# Mutational analysis of a minibinder against a NIPSNAP domain-containing protein

Target, a bacterial NIPSNAP domain-containing protein: MYVSRLLFHTIPGKTGEVEKELKKLRDMVMTAGGNHARVLHTHFASLGAADAVFEQEAPDLQTLEQQIHQLTNSQEFQSWSYRMSSLLTQSPKREVYIINE

Starting design, a 93-residue minibinder: MSEEELEKLSFRELLRLLRRILEKKAEEYPEERVERVIEELKEIDKGEVDPKELLPIFLYVIFSIDLPDEASNIAWRAQKVVYEDVEREEAEQ

Folding the sequences together gives this model.
Amino acid sequence: MYVSRLLFHTIPGKTGEVEKELKKLRDMVMTAGGNHARVLHTHFASLGAADAVFEQEAPDLQTLEQQIHQLTNSQEFQSWSYRMSSLLTQSPKREVYIINE
Amino acid sequence: MSEEELEKLSFRELLRLLRRILEKKAEEYPEERVERVIEELKEIDKGEVDPKELLPIFLYVIFSIDLPDEASNIAWRAQKVVYEDVEREEAEQ
Repeated sequence: MYVSRLLFHTIPGKTGEVEKELKKLRDMVMTAGGNHARVLHTHFASLGAADAVFEQEAPDLQTLEQQIHQLTNSQEFQSWSYRMSSLLTQSPKREVYIINE
Repeated sequence: MSEEELEKLSFRELLRLLRRILEKKAEEYPEERVERVIEELKEIDKGEVDPKELLPIFLYVIFSIDLPDEASNIAWRAQKVVYEDVEREEAEQ
């Protein structure tokens, strides 16, 4: 089981708007078969940490990759990404973790 | 490469730079998904392509698993260029 986090660095004053857009991403991800998607607001973190995080679970990397491919070919996601481009200081970045229990 | 430096590059320069970074990754870690993107970028460089048709490629690079940050930054700039051109064309109607 994997946890995927998309990391967003927001333009000052835009974090709330980014989080609203991340809730739309959550709906898209859940429609594409995603699991346990969450929008996180960074409260206390190390220097350089993202201002907002989109987290989801995946059973394997192939499932996550297929969802990413499906989303990137949809017009809704493409429009969403363009709207995000005016709200962020840099490209979103993905980190993936293995749940080690 | 800084965002300021990327803003100076033409769209085709961005595509060639993106391809070169992905080719370097493929030399170290051959992967079918990365090789497929490289081939698509080569075909685009050969002829005229509607920039909107390139968006899935750029978004794949930005959001996919374990691709270099440099590639994500270039693809992020490239998709902005596509949408800036679309907005400019609509405003001129």

The site spans a helical surface from target Glu65 to Ser85, the adjoining loop and nearby strand residues. From binder helix 4, Leu59 and Phe63 pack against target Phe77, while Tyr60 and Ser64 hydrogen-bond to target Glu65. Binder helix 5 lays Trp76 against target Leu88 and Pro92, and reaches target Lys93 and Tyr82 at opposite ends.

All structures, and all judgments of whether a mutation strengthens, weakens or preserves binding, are computed rather than measured. Each variant is made from the working design, the best binder so far.

## L59Y, D69E, S72N and K80I

According to the prediction, this variant binds worse than the starting design. Binder Tyr59 lacks leucine's contact with target Phe77, and Glu69 and Asn72 no longer pack against target Lys93. Either loss could contribute.

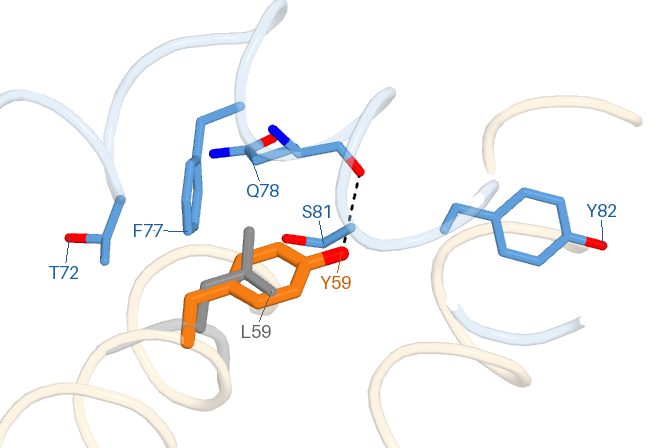
L59Y beside target Thr72, Phe77 and Gln78, with the old side chain gray, the new one orange and target residues blue. Each close-up shows one of several predicted models, with close polar atoms joined by dashes; a bond that most other predictions lack is treated as absent in the text.

## E40K, Q79R and Y83F

These mutations keep predicted affinity near baseline. Binder Phe83 loses tyrosine's hydrogen bond to the target Gln78 backbone but still packs against target Tyr82. Binder Arg79 adds hydrogen bonds to target Ser81 and Ser85, possibly compensating, while position 40 lies outside the interface. The mutations are not kept.

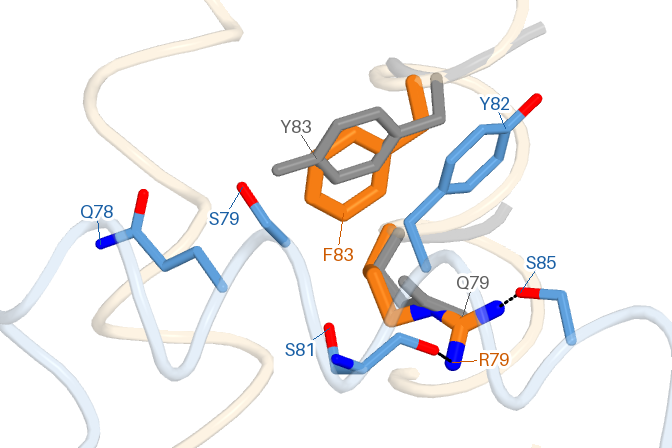
Y83F and Q79R near target Gln78, Ser81, Tyr82 and Ser85.

## L55F, I62T, D69S and N73I

Modelled binding drops sharply with these mutations. Binder Ser69 loses its packing against target Lys93, and Ile73 cannot form asparagine's side-chain hydrogen bond to it. Contacts at binder positions 55 and 62 are unchanged, suggesting that releasing the lysine matters.

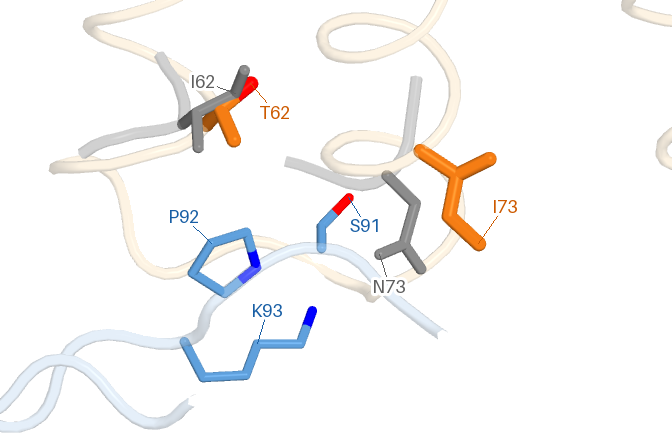
I62T and N73I near target Ser91, Pro92 and Lys93.

## S10T, L18F and I57T

Should the binder carry these mutations, its affinity is expected to hold about steady. None of the positions contacts the target consistently. Binder Asp69 gains a salt bridge to target Lys93 while binder Ile65 loses its packing, perhaps an even trade. The starting design stays.

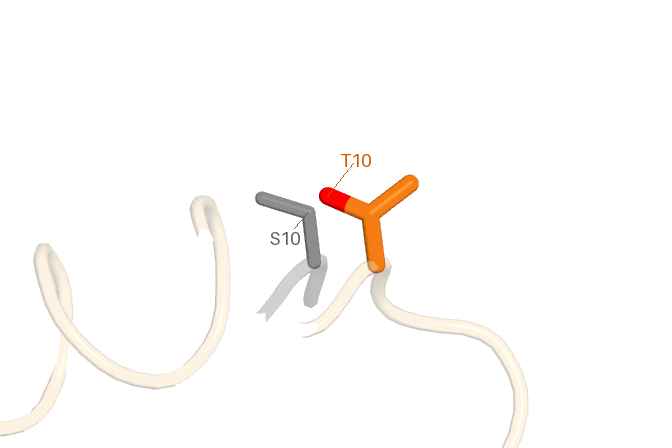
S10T, with no target residue close enough to draw.

## E53K, L55N and E84R

Introducing these mutations is predicted to lower binding. Polar Asn55 only grazes target Gln78, where leucine packed, and binder Ser64 loses its hydrogen bond to target Glu65. Neither charge reversal makes a lasting target contact.

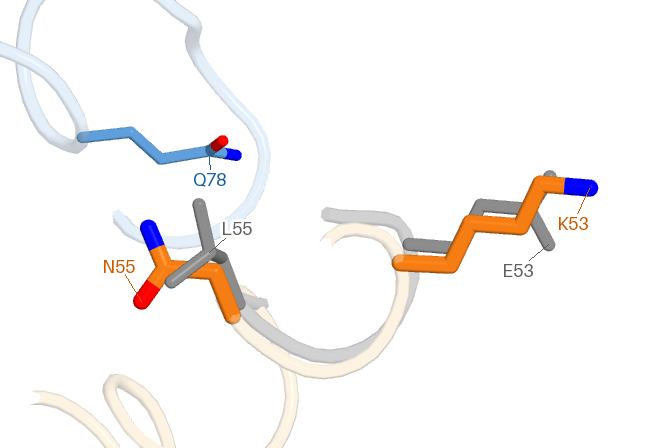
L55N and E53K with target Gln78.

## L59F, S72A and E84Q

Our model estimates that this combination greatly diminishes binding. Binder Phe59 loses target Thr72 and Phe77, suggesting that a ring fits less well than branched leucine. Binder Ala72 gives up both the backbone hydrogen bond to target Ser91 and packing against target Lys93.

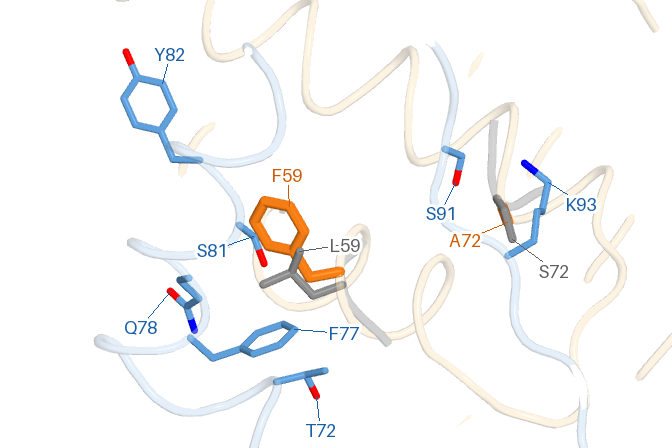
L59F and S72A with target Thr72, Phe77, Ser91 and Lys93.

## Y60I, I62H and W76Y

This variant is predicted to bind far worse than the working design. It cannot be placed reliably on the target, so its contacts are unknown. Removing the hydroxyl that bonds to target Glu65 and shrinking the ring that covers target Leu88 and Pro92 are plausible causes.

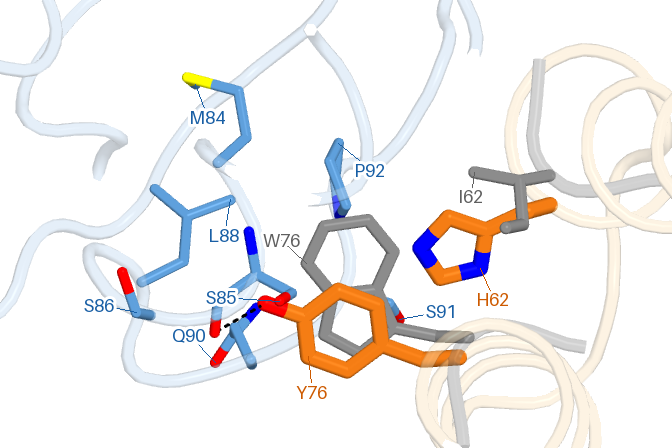
W76Y and I62H with target Ser85, Leu88, Ser91 and Pro92.

## E3L, P56K and V86I

With the working design as the baseline, these mutations raise predicted affinity. Binder Leu3 packs against target Thr89 and Gln90, where glutamate only brushed the threonine. Binder Lys56 retains proline's contact with target Asn73, and binder Ile86 stays off the interface.

Elsewhere, target Lys93 gains a salt bridge from binder Asp69 and a backbone hydrogen bond from binder Leu67, while binder Asn73 bonds to the target Ser91 backbone. The benefit may therefore be partly indirect. All three mutations are carried forward.

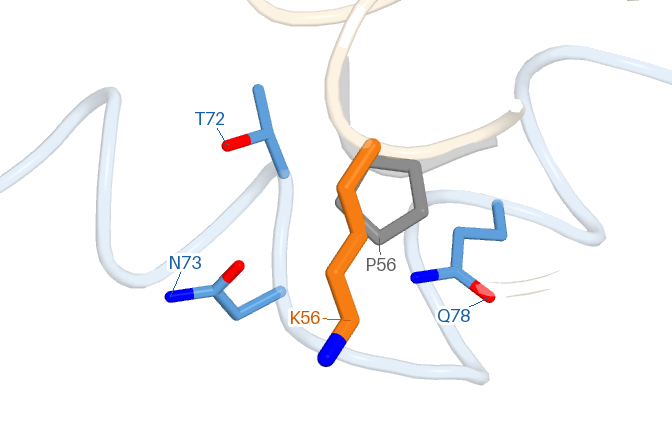
P56K near target Thr72, Asn73 and Gln78.

## L15A, K24E, R33K and E43K

Given these mutations, computed binding rises. Binder Lys33 preserves arginine's salt bridge to target Glu65, and the other three positions make no steady target contact. Binder Ser64 adds packing against target Ile68, but the contacts do not clearly explain the gain. This variant becomes the working design.

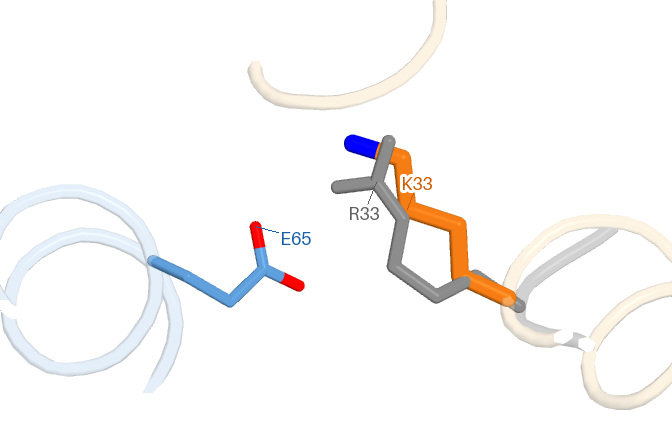
R33K beside target Glu65.

## L3Y, K33S, L55M and Y83F

If the binder carries this set, its affinity is expected to fall steeply. Short, neutral Ser33 loses the salt bridge to target Glu65, and binder Tyr3 loses a marginal contact with target Thr89. Binder Met55 and Phe83 keep their partners, making the missing charge a likely contributor.

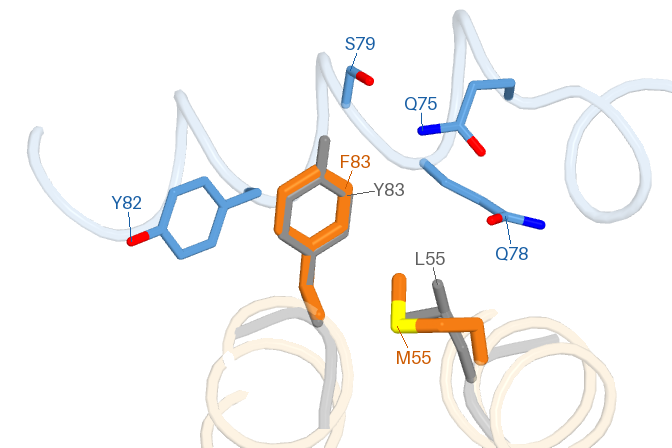
Y83F and L55M near target Gln78, Ser79 and Tyr82.

## L55Y, K56Q, I62L and F63V

Introducing this set greatly lowers predicted binding, and no dependable bound structure emerges. Valine is probably too small to replace binder Phe63 among the nonpolar target residues Leu6, Phe77 and Pro92, although its effect is not isolated.

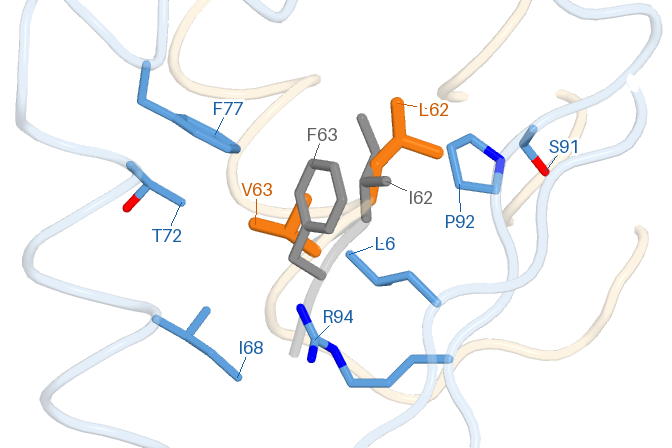
F63V and I62L with target Leu6, Phe77, Pro92 and Arg94.

## I62V, W76N, Y83R and E84Y

The model estimates much weaker binding for this variant and leaves its placement uncertain. In the working design, binder Trp76 covers a patch including target Met84, Leu88 and Pro92, which small, polar asparagine is unlikely to match. Binder Tyr83 and Glu84, both partners of target Tyr82, are also replaced.

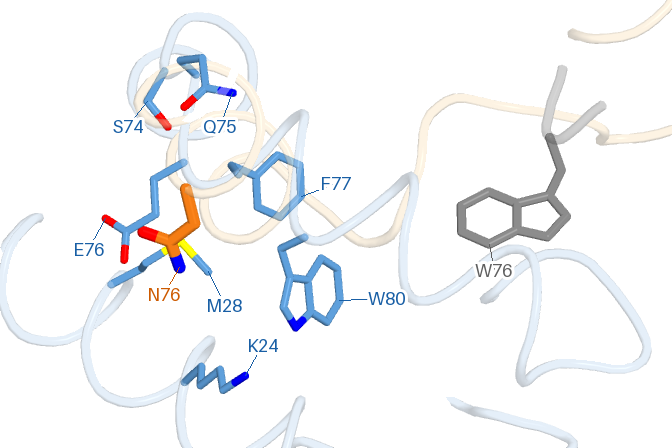
W76N, laid onto the working design's pose, with target Lys24, Met28, Phe77 and Trp80.

## L55V, I62M and Q79N

The prediction has this variant binding worse than the working design. Binder Asn79 loses glutamine's hydrogen bond to target Ser85, plausibly through shorter reach, and binder Lys80 stops packing there. Binder Val55 and Met62 keep the earlier contacts.

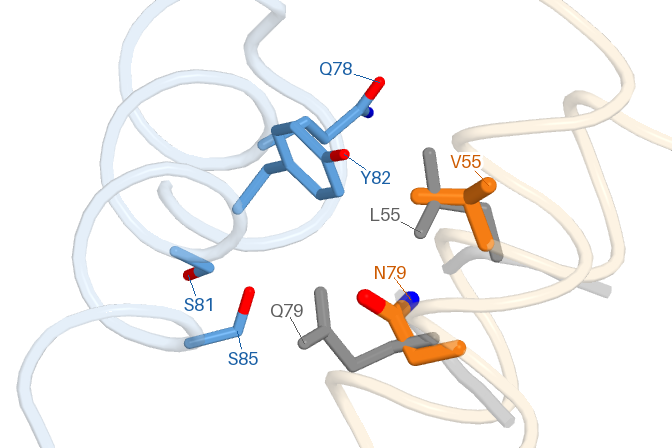
L55V and Q79N near target Gln78, Ser81 and Ser85.

## K56F, S64D and K80R

Relative to the working design, these mutations lower modelled affinity. Binder Phe56 extends its packing to target His69 and Thr72, and binder Arg80 keeps its partners. However, Asp64 puts a negative charge beside target Glu65, which loses its hydrogen bonds from binder positions 60 and 64. Repulsion probably outweighs the added packing.

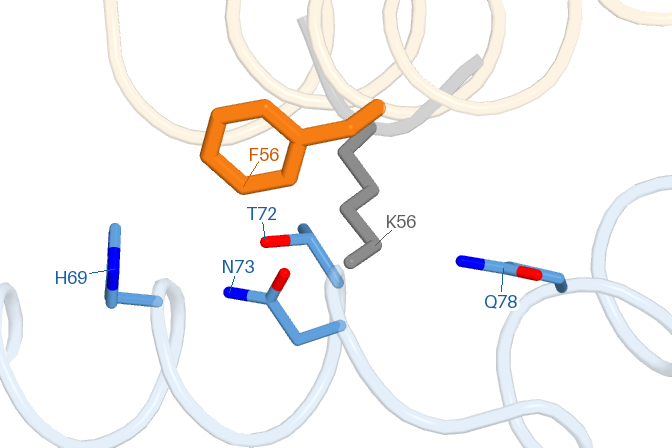
K56F near target His69, Thr72 and Asn73.

## L59F, D69I and E84K

Predicted binding drops substantially with this set. Binder Phe59 again misses target Phe77, nonpolar Ile69 touches target Lys93 without a salt bridge, and binder Lys84 loses the hydrogen bond to target Tyr82. All three may contribute.

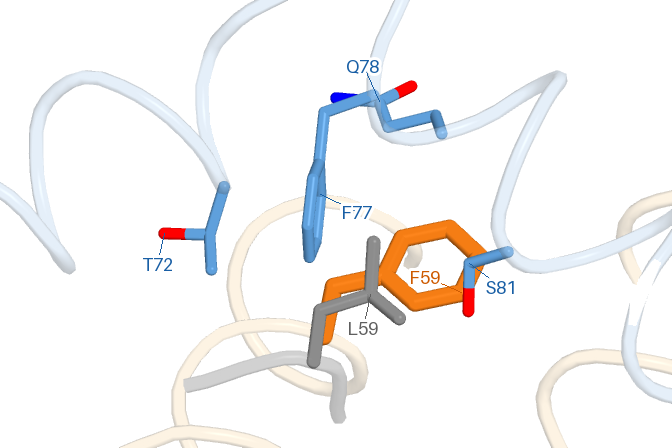
L59F near target Thr72, Phe77, Gln78 and Ser81.

## Y60F, I62Q and Q79L

Should the binder carry these mutations, a large fall in affinity is expected. Lacking a hydroxyl, binder Phe60 loses its hydrogen bond to target Glu65, and binder Ser64 lets go too. Binder Leu79 loses target Ser85. New hydrogen bonds, including one from Gln62 to the target Pro92 backbone, apparently do not compensate.

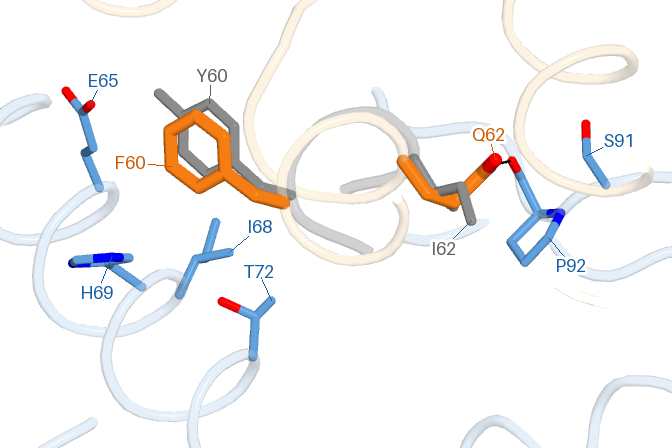
Y60F and I62Q near target Glu65, His69 and Pro92.

## K33Q, P68K and Y83M

Introducing these mutations sharply lowers computed binding. Binder Gln33 reduces the salt bridge with target Glu65 to a hydrogen bond, and Met83 retains only target Tyr82. Replacing binder Pro68 may loosen its loop, since neighboring Leu67 and Asp69 lose their polar bonds to target Lys93.

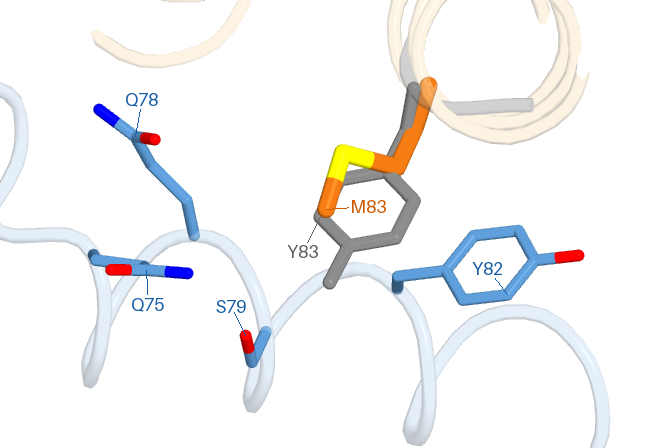
Y83M near target Gln78, Ser79 and Tyr82.

## K33F, S72A and Y83L

Our model estimates that these mutations severely diminish binding. Binder Phe33 packs against target Glu65 without pairing its charge, and Ala72 again loses the bond to target Ser91. Binder Leu83, like methionine, misses target Gln78 and Ser79, suggesting that a ring spans this surface better.

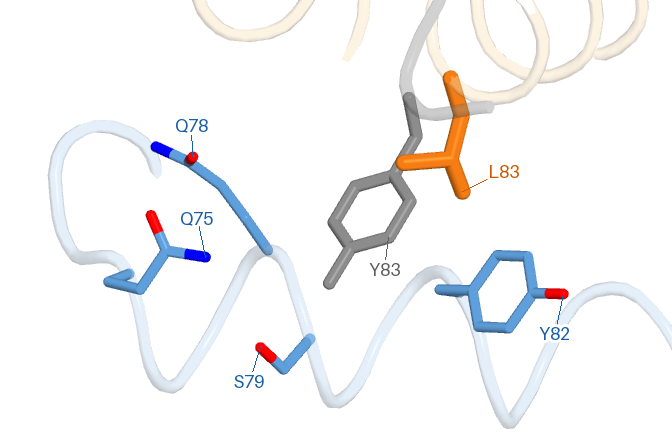
Y83L near target Gln78, Ser79 and Tyr82.

## L59R, D69Y and K80E

According to the prediction, this variant binds far worse than the working design. Binder Arg59 loses target Thr72 and brings charge beside nonpolar target Phe77. Binder Tyr69 forfeits the salt bridge to target Lys93, and Glu80 leaves target Tyr82. Each new residue forms a hydrogen bond, seemingly too little to offset these costs.

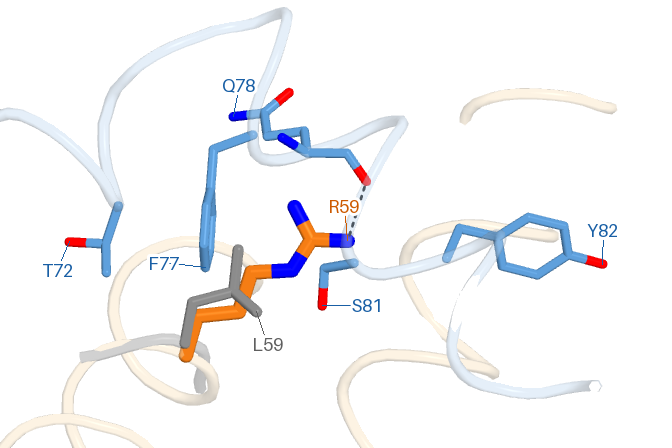
L59R near target Thr72, Phe77 and Gln78.

## Final design and target preferences

The best design carries E3L, L15A, K24E, R33K, E43K, P56K and V86I. It is predicted to bind far better than the starting design, with a confidently modelled interface.

Final sequence: MSLEELEKLSFRELARLLRRILEEKAEEYPEEKVERVIEELKKIDKGEVDPKELLKIFLYVIFSIDLPDEASNIAWRAQKVVYEDIEREEAEQ

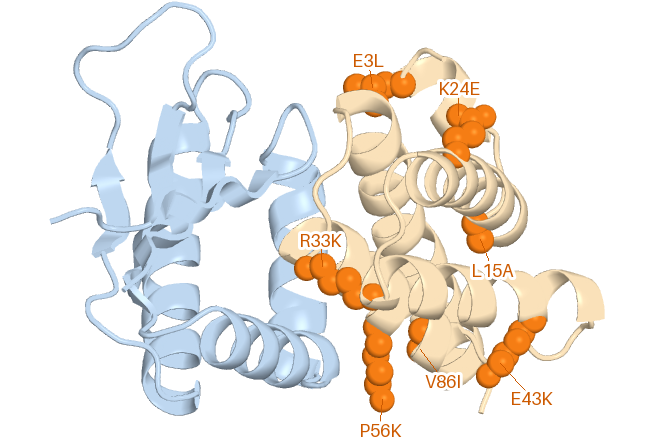
The final complex, with the target pale blue, the binder pale orange and side chains that differ from the start as orange spheres.

The predictions favor a nonpolar center, with binder Leu59 and Phe63 against target Phe77 and binder Trp76 across target Met84, Leu88 and Pro92. Beside target Gln78, they favor leucine at binder position 55 and an aromatic ring at 83.

Around this center they favor complementary polar groups. Target Glu65 pairs with a positive charge at binder position 33 and hydroxyls at 60 and 64. Target Lys93 pairs with binder Asp69, target Ser91 with binder Ser72 and Asn73, target Ser85 with binder Gln79, and target Tyr82 with binder Glu84.

The predictions disfavor aromatic or charged residues at binder position 59, smaller residues at 63 or 76, an acid at 64 and the loss of either salt bridge. Because every variant combines several mutations, these preferences remain inferences.